# A helical minibinder against a Chloroflexota VOC domain protein

The binder covers a surface where a helix and several strands of the target bring aromatic and aliphatic side chains together, bordered by loops and charged residues. The target is a VOC domain-containing protein from a Chloroflexota bacterium. The 76-residue binder rests its second helix across this surface, with its first and third helices on either side.

Target sequence: MWLAAYRIGAASRRAVRGGGMLATGRPESRRWTVPKFQYFSVAVRDLEAGIKRYEAMFGLKQTGEIFEQRWGFRGVMMGTDEGHMLELVSPGESESALKRFMDMRSGEVYPDGEGLYLVGMEVEDIGEAVQRAQDAGATVTLEEESPNSAWVHPLSNGNVFVELNQMSDDEEGDD

Starting binder: DPEIERLYERARELAGRVVEEGSKVSPKRVFEVMMMFLGASDAYRNLSDAPEKKAKLKSDLREIIAEAEEILAKAQ

This is the structural model for those sequences.
Amino acid sequence: MWLAAYRIGAASRRAVRGGGMLATGRPESRRWTVPKFQYFSVAVRDLEAGIKRYEAMFGLKQTGEIFEQRWGFRGVMMGTDEGHMLELVSPGESESALKRFMDMRSGEVYPDGEGLYLVGMEVEDIGEAVQRAQDAGATVTLEEESPNSAWVHPLSNGNVFVELNQMSDDEEGDD
Amino acid sequence: DPEIERLYERARELAGRVVEEGSKVSPKRVFEVMMMFLGASDAYRNLSDAPEKKAKLKSDLREIIAEAEEILAKAQ
Repeated sequence: MWLAAYRIGAASRRAVRGGGMLATGRPESRRWTVPKFQYFSVAVRDLEAGIKRYEAMFGLKQTGEIFEQRWGFRGVMMGTDEGHMLELVSPGESESALKRFMDMRSGEVYPDGEGLYLVGMEVEDIGEAVQRAQDAGATVTLEEESPNSAWVHPLSNGNVFVELNQMSDDEEGDD
Repeated sequence: DPEIERLYERARELAGRVVEEGSKVSPKRVFEVMMMFLGASDAYRNLSDAPEKKAKLKSDLREIIAEAEEILAKAQ
């Protein structure tokens, strides 16, 4: 989805394994930090109409070009002069995971299957963030193409996808 | 409806295993199962008594189960 818009080399994959804290306290390498909000992702049937709606209601604007994903949907980032605040995504004409999701959720609560479904969070250290989520019972998916990102499976988080990003300006290709 | 609850719990279990085990085989298919289950889970939580909505949910849950089983079989 929007993870597919990140072009990161697939040379390595970060493995995450379980770890425990002893009952007597925290290791000194651990700090109590909170994630920083990045954006929401909102599914809409008609991308152009969605853009106009968010412009009219909230004064948001496109902060980039409309993109197309190989997984069968289109999207655009919306935000302000200071950066993007949300992603709108819309299914294309053909079958896609997004279309099937929207069709399956469709009903009185989600007319046309539209609505928010994913939240992106920035974390200081992806390995620690993944470990913390797994210790709390989350199922987390790692992608070899996105070594600084992870997905928290929605069934372990109240039907909301959570994407954890260790986004940084740092170069990750040290070796 | 007992059948829906049984299908939902089965689909939930298999979707979780697909996320853990299936990405080595097909990241795209894993993503599709995750998205399908999220949609069906929303429908399950908001299920009405309308017979056509129940039938649709059963059909959707069976599709998720079949897709997940195929992915897990290939991941072996």

All structures here are computed, and every verdict on binding is a prediction drawn from the modeled interface, not a measurement. Each variant is built on the running best and compared with it.

## The middle of helix 2

L38Q replaces a binder leucine that lies against target Phe101, Pro154, Asn159 and Phe161. In this variant, predicted recognition of the target is improved over the starting design. Gln38 stays against Phe101 and Pro154 and hydrogen-bonds to the backbone of Tyr117 and Asn159, although binder Ser41 loses its own bond to Asn159. A slender side chain with an amide tip seems to suit a greasy pocket with backbone groups within reach. L38Q is carried forward.

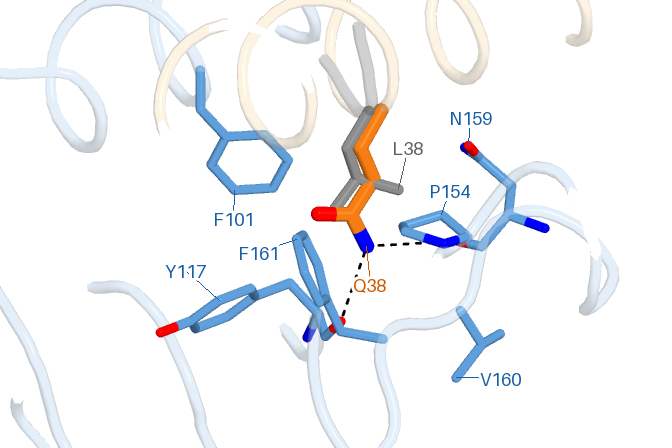
L38Q beside target Phe101, Tyr117, Pro154 and Asn159, with the old side chain gray, the new one orange and target residues blue. Each close-up shows one of several predicted models, with close polar atoms joined by dashes; some don't hold up in repeat predictions, and the text doesn't count them.

Q38M exchanges that glutamine, with its bonds to the target backbone, for a nonpolar residue of similar length. The way I see it, Q38M is a non-event for predicted binding. Met38 touches target Phe101, Tyr117, Pro154 and Phe161, so added packing may make up for the lost side-chain hydrogen bonds. Gln38 stays.

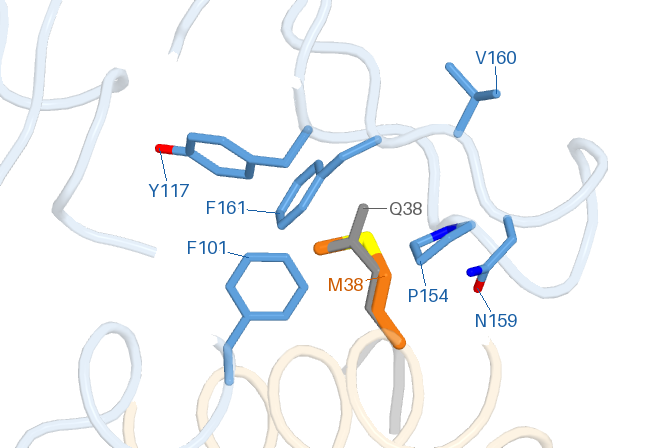
Q38M among target Phe101, Tyr117, Pro154 and Phe161.

## Around the target's Met104 helix

K56M and D60M together alter binder helix 3, where Lys56 hydrogen-bonds to the backbone of target Asp103 and Asp60 leans on Met104. Here's my read on the pair: probably a large loss in predicted affinity. The model finds no reliable placement for the binder. Methionine cannot supply the lysine's bond, and this edge may need polar residues, but neither mutation can be blamed separately.

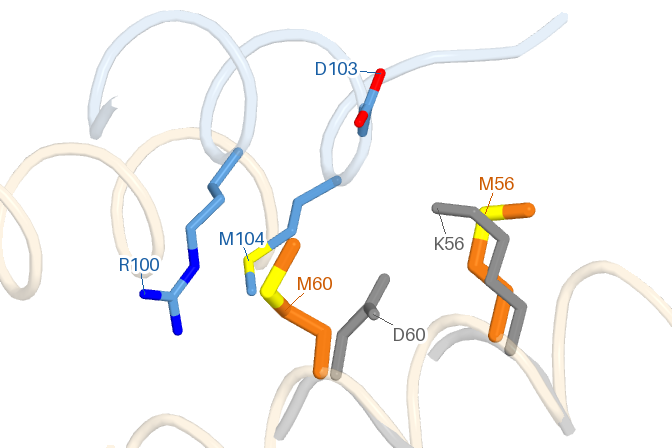
K56M and D60M laid onto the earlier design's pose, near target Arg100, Asp103 and Met104.

G39A adds a methyl group to binder helix 2, where the glycine only grazes target Phe101, Met104 and Arg105. The mutation greatly weakens predicted binding, and the complex no longer settles into a trustworthy arrangement. Alanine normally favors a helix, so the likely trouble is that the two helices approach too closely to admit a side chain.

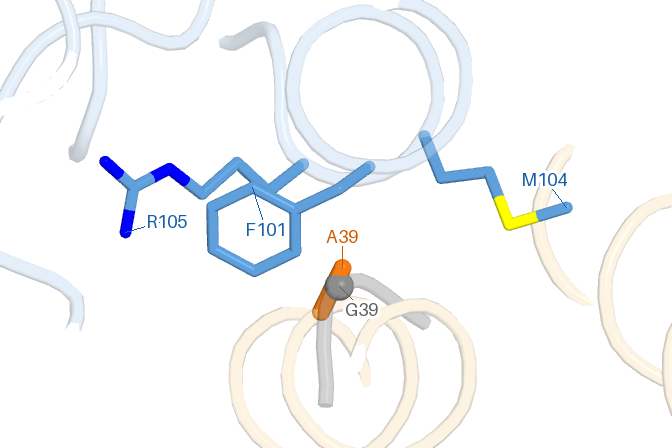
G39A facing target Phe101, Met104 and Arg105.

G39H puts an imidazole ring on the same lightly touching glycine. In this variant, modeled recognition of the target is far poorer than in the running best. The binder's position is again uncertain. Small and large replacements fare alike, which supports a lack of room, and Gly39 stays.

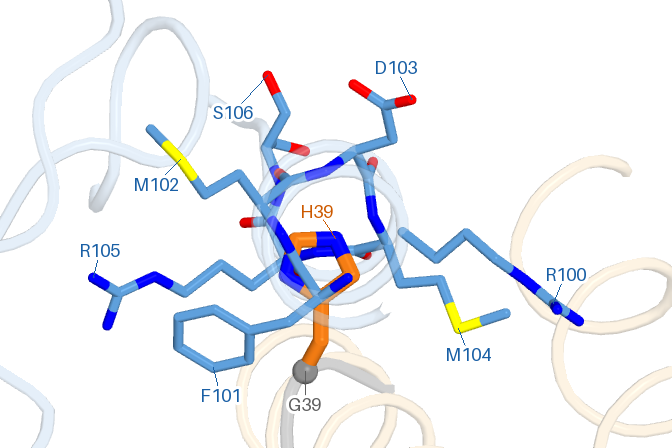
G39H laid onto the earlier design's pose, alongside target Phe101, Met104 and Arg105.

## Helix 2 and the bordering loops

P27Q changes a binder proline with no lasting target contact, while Q38L gives up the glutamine's bonds to target Tyr117 and Asn159 for the original leucine. The way I see it, the pair makes no real difference to predicted binding. Gln27 reaches target Trp71 and Glu144, and Leu38 resumes its earlier contacts. Since Leu38 does less well than Gln38 when Pro27 is present, Gln27 probably makes up the difference. Neither mutation is kept.

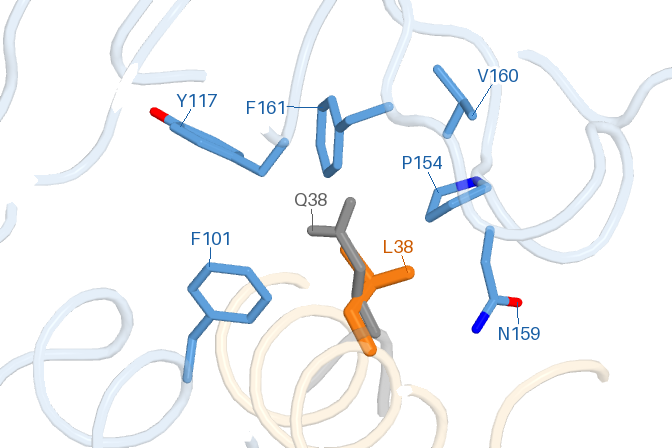
Q38L among target Phe101, Pro154, Asn159 and Phe161.

S41L enlarges a binder serine that now only brushes target Asn159. Here's my read on S41L: probably a loss in computed affinity. Leu41 does rest against Asn159, but a bulky hydrocarbon may be a poor neighbor for an amide already engaged in hydrogen bonding. Ser41 stays.

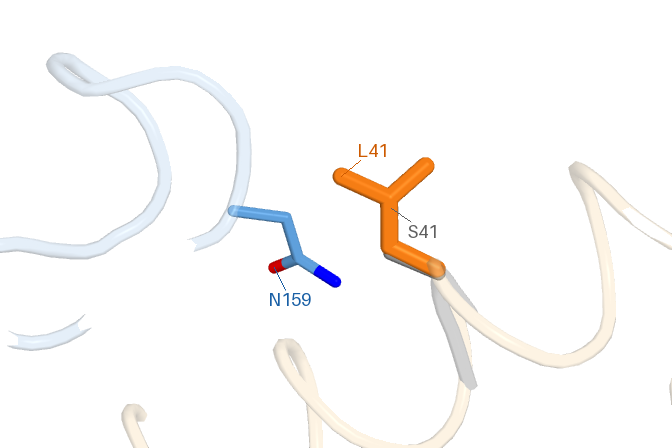
S41L next to target Asn159.

P27L returns to the proline near the start of binder helix 2, which has no consistent partner on the target. This mutation strengthens predicted binding. Leu27 lies against target Glu143, presumably along the nonpolar part of that side chain. As with Gln27, the likely benefit is that a longer residue spans a gap that proline leaves open. P27L joins the running best.

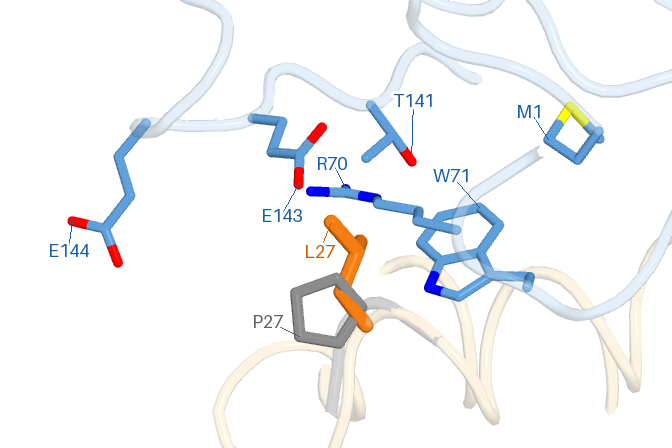
P27L near target Trp71, Glu143 and Glu144.

## The aromatic floor

Q38H swaps in a ring for the binder glutamine that touches target Phe101 and Pro154 and bonds to the Tyr117 and Asn159 backbone. In this variant, predicted recognition is poorer than in the running best. His38 contacts Phe101, Pro154 and Asn159 but makes none of those hydrogen bonds. Glutamine and methionine both reach Tyr117, whereas histidine and leucine do not, suggesting that the pocket favors a long, flexible chain.

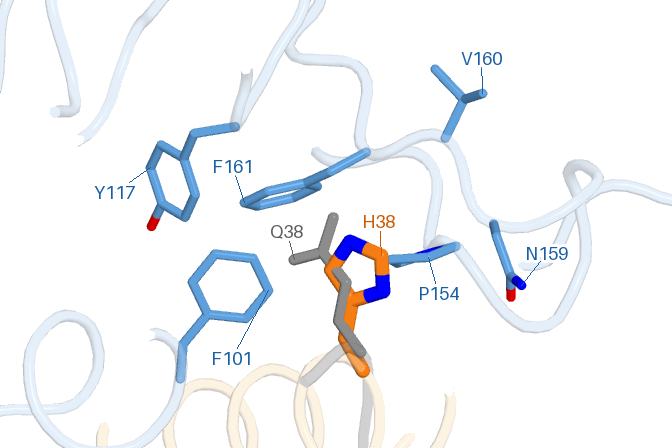
Q38H among target Phe101, Tyr117, Pro154 and Asn159.

M35E introduces a charge where the binder methionine nestles among target Met1, Ala97, Leu98, Phe101 and Tyr117. The way I see it, M35E is a large loss for predicted binding. No dependable model of the complex emerges. A carboxylate in this nonpolar hollow would probably shed its water without finding a compensating charge. Met35 stays.

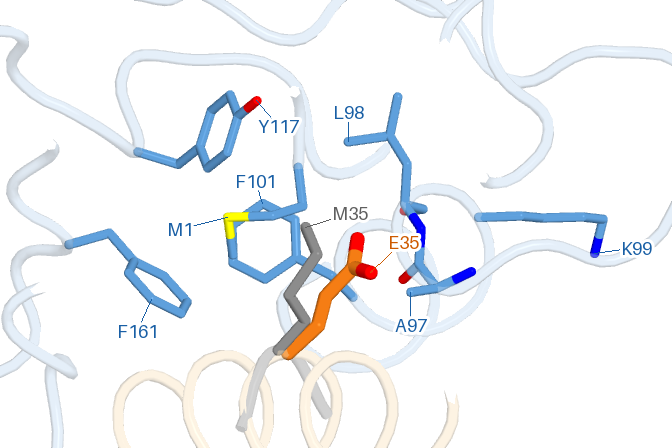
M35E laid onto the earlier design's pose, by target Ala97, Leu98, Phe101 and Tyr117.

## The strands and the Leu155 edge

E20R reverses the charge of a binder helix 1 residue with no steady partner, and F37I shrinks a helix 2 side chain lying on target Leu155. Here's my read on the pair: probably a gain in predicted affinity. Arg20 reaches target Thr139, and Ile37 keeps the Leu155 contact. Binder Leu27 also picks up Trp151 and binder Phe31 picks up Leu3 and Ala97, while binder Met34 leaves His153. The helix may seat more snugly, but the credit cannot be divided. Both mutations are carried forward.

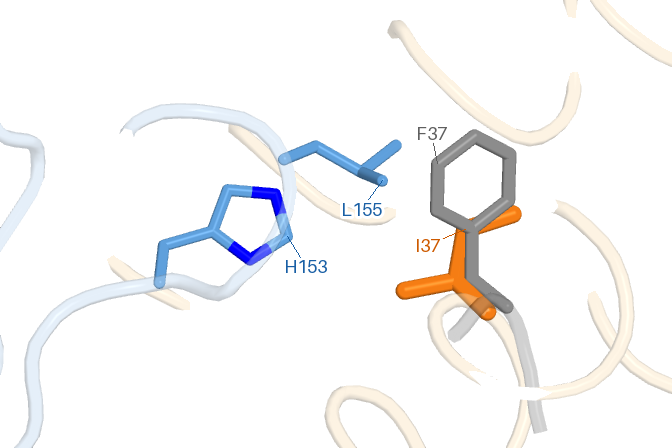
F37I beside target His153 and Leu155.

M34V shortens a binder methionine that meets target Trp151, Pro154 and Phe161. The mutation weakens modeled binding. Val34 keeps Pro154 and Phe161 and touches His153, but loses Trp151, and binder Arg20 slips off Thr139. A short, branched residue probably cannot fill the space the methionine spans, so Met34 stays.

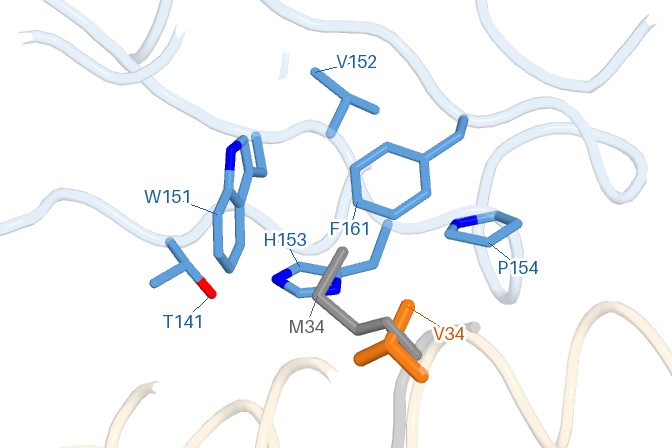
M34V near target Trp151, His153, Pro154 and Phe161.

## The core and its polar rim

D42E lengthens a binder aspartate that forms a salt bridge with target Arg105, hydrogen-bonds to Asn159 and touches Tyr110. In this variant, predicted recognition falls below that of the running best. Glu42 remains against Arg105 and Tyr110 and still bonds to Asn159, but the salt bridge is gone. The extra methylene probably carries the charge out of position. Asp42 stays.

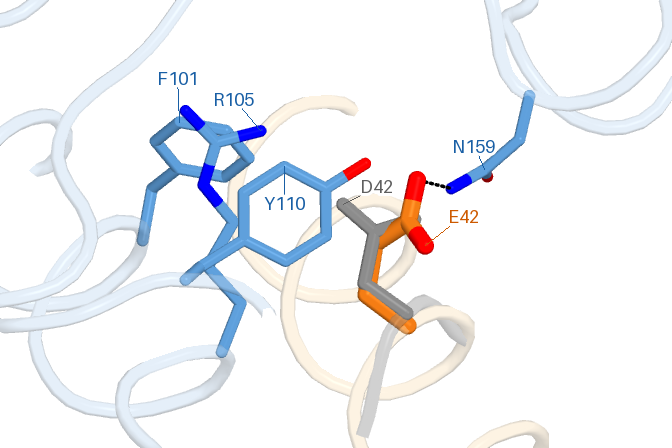
D42E by target Arg105, Tyr110 and Asn159.

M35L alters the binder methionine lying among target Ala97, Leu98, Phe101, Tyr117 and Phe161, and N46I replaces an asparagine touching Val109. The way I see it, the pair is a loss for predicted binding. Leu35 keeps most of its neighbors but misses Leu98, while Ile46 adds Tyr110. Binder Phe31 also leaves Leu3 and Ala97. Leucine may fit the hollow less closely, though either mutation could be responsible, and neither is kept.

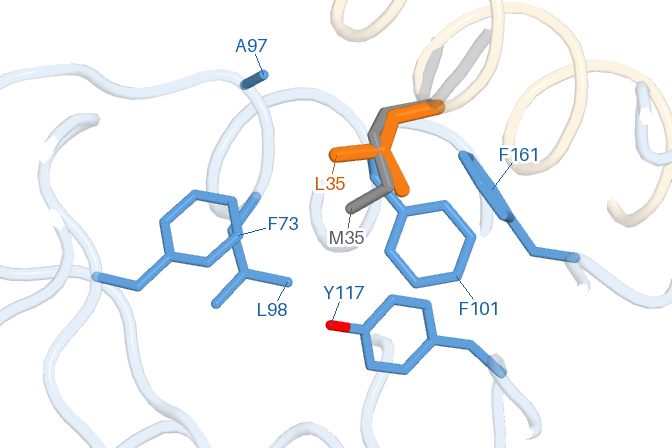
M35L among target Ala97, Leu98, Phe101, Tyr117 and Phe161.

V19A trims a binder helix 1 valine that rests on target Thr139, Val140, Thr141 and His153. Here's my read on V19A: probably no real difference in predicted affinity. Ala19 still touches His153 and makes a backbone hydrogen bond to Thr141, while binder Met34 regains His153. These adjustments may offset the lost packing. Val19 stays.

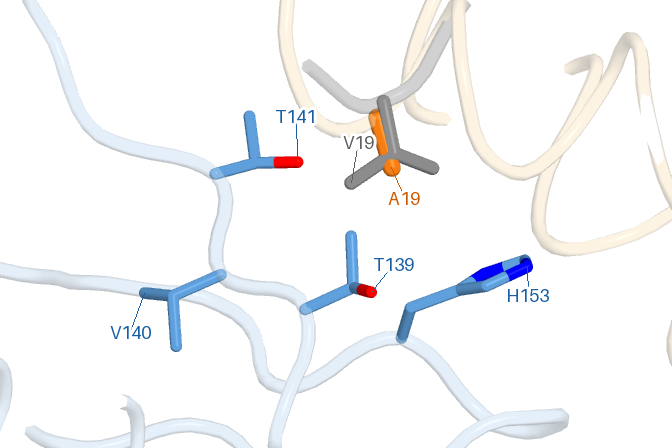
V19A against target Thr139, Val140, Thr141 and His153.

M36Y and D42F bring in aromatic rings for a binder methionine lying on target Arg100 and Met104 and for the aspartate paired with Arg105 and Asn159. Together they weaken predicted binding. Tyr36 touches Ala97 and Arg100 but not Met104. Phe42 meets Phe101, Arg105 and Tyr110 without the aspartate's polar bonds, and binder Gln38 loses its bond to Tyr117. Losing the salt bridge fits the D42E result, but the tyrosine may share the blame. Neither is kept.

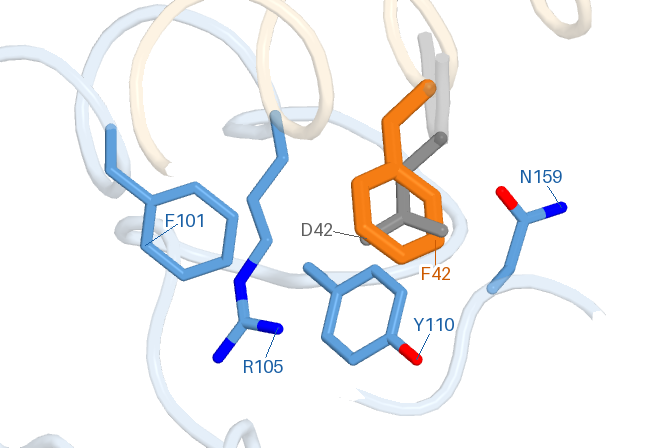
D42F near target Phe101, Arg105, Tyr110 and Asn159.

## What the target favors

The best design overall carries E20R, P27L, F37I and L38Q. It is predicted to bind far better than the starting design, and its interface is modeled with confidence.

Final binder: DPEIERLYERARELAGRVVREGSKVSLKRVFEVMMMIQGASDAYRNLSDAPEKKAKLKSDLREIIAEAEEILAKAQ

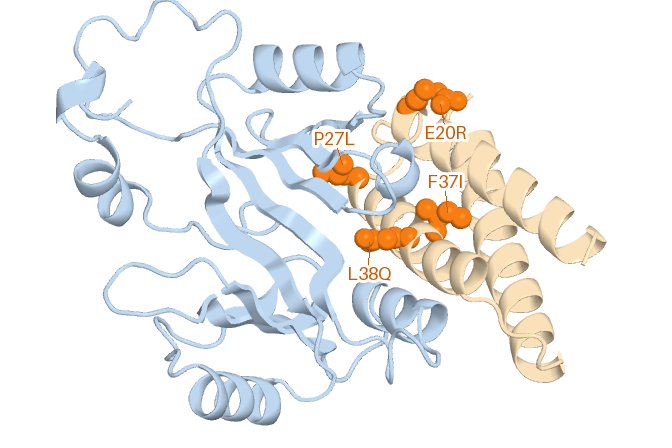
The final complex, with the target pale blue, the binder pale orange and side chains that differ from the start as orange spheres.

The predictions favor a nonpolar face on binder helix 2. Phe31, never mutated here, sits among target Trp71, Phe73, Trp151 and Phe161, while long, flexible methionines at binder positions 34 and 35 reach Trp151 and the Leu98–Phe101 hollow. Binder position 38 suits a slender residue that reaches target Tyr117, either glutamine or methionine. Position 39 favors glycine, and position 42 an aspartate that pairs with target Arg105.

At the binder's edges, the predictions favor a side chain such as leucine that reaches the target from position 27, and Arg20 with Ile37 as a pair. Position 19 tolerates valine or alanine. They argue against a side chain at 39, a negative charge at 35, a short branched residue at 34, histidine at 38, leucine at 41, a longer acid at 42, and making Lys56 and Asp60 both nonpolar.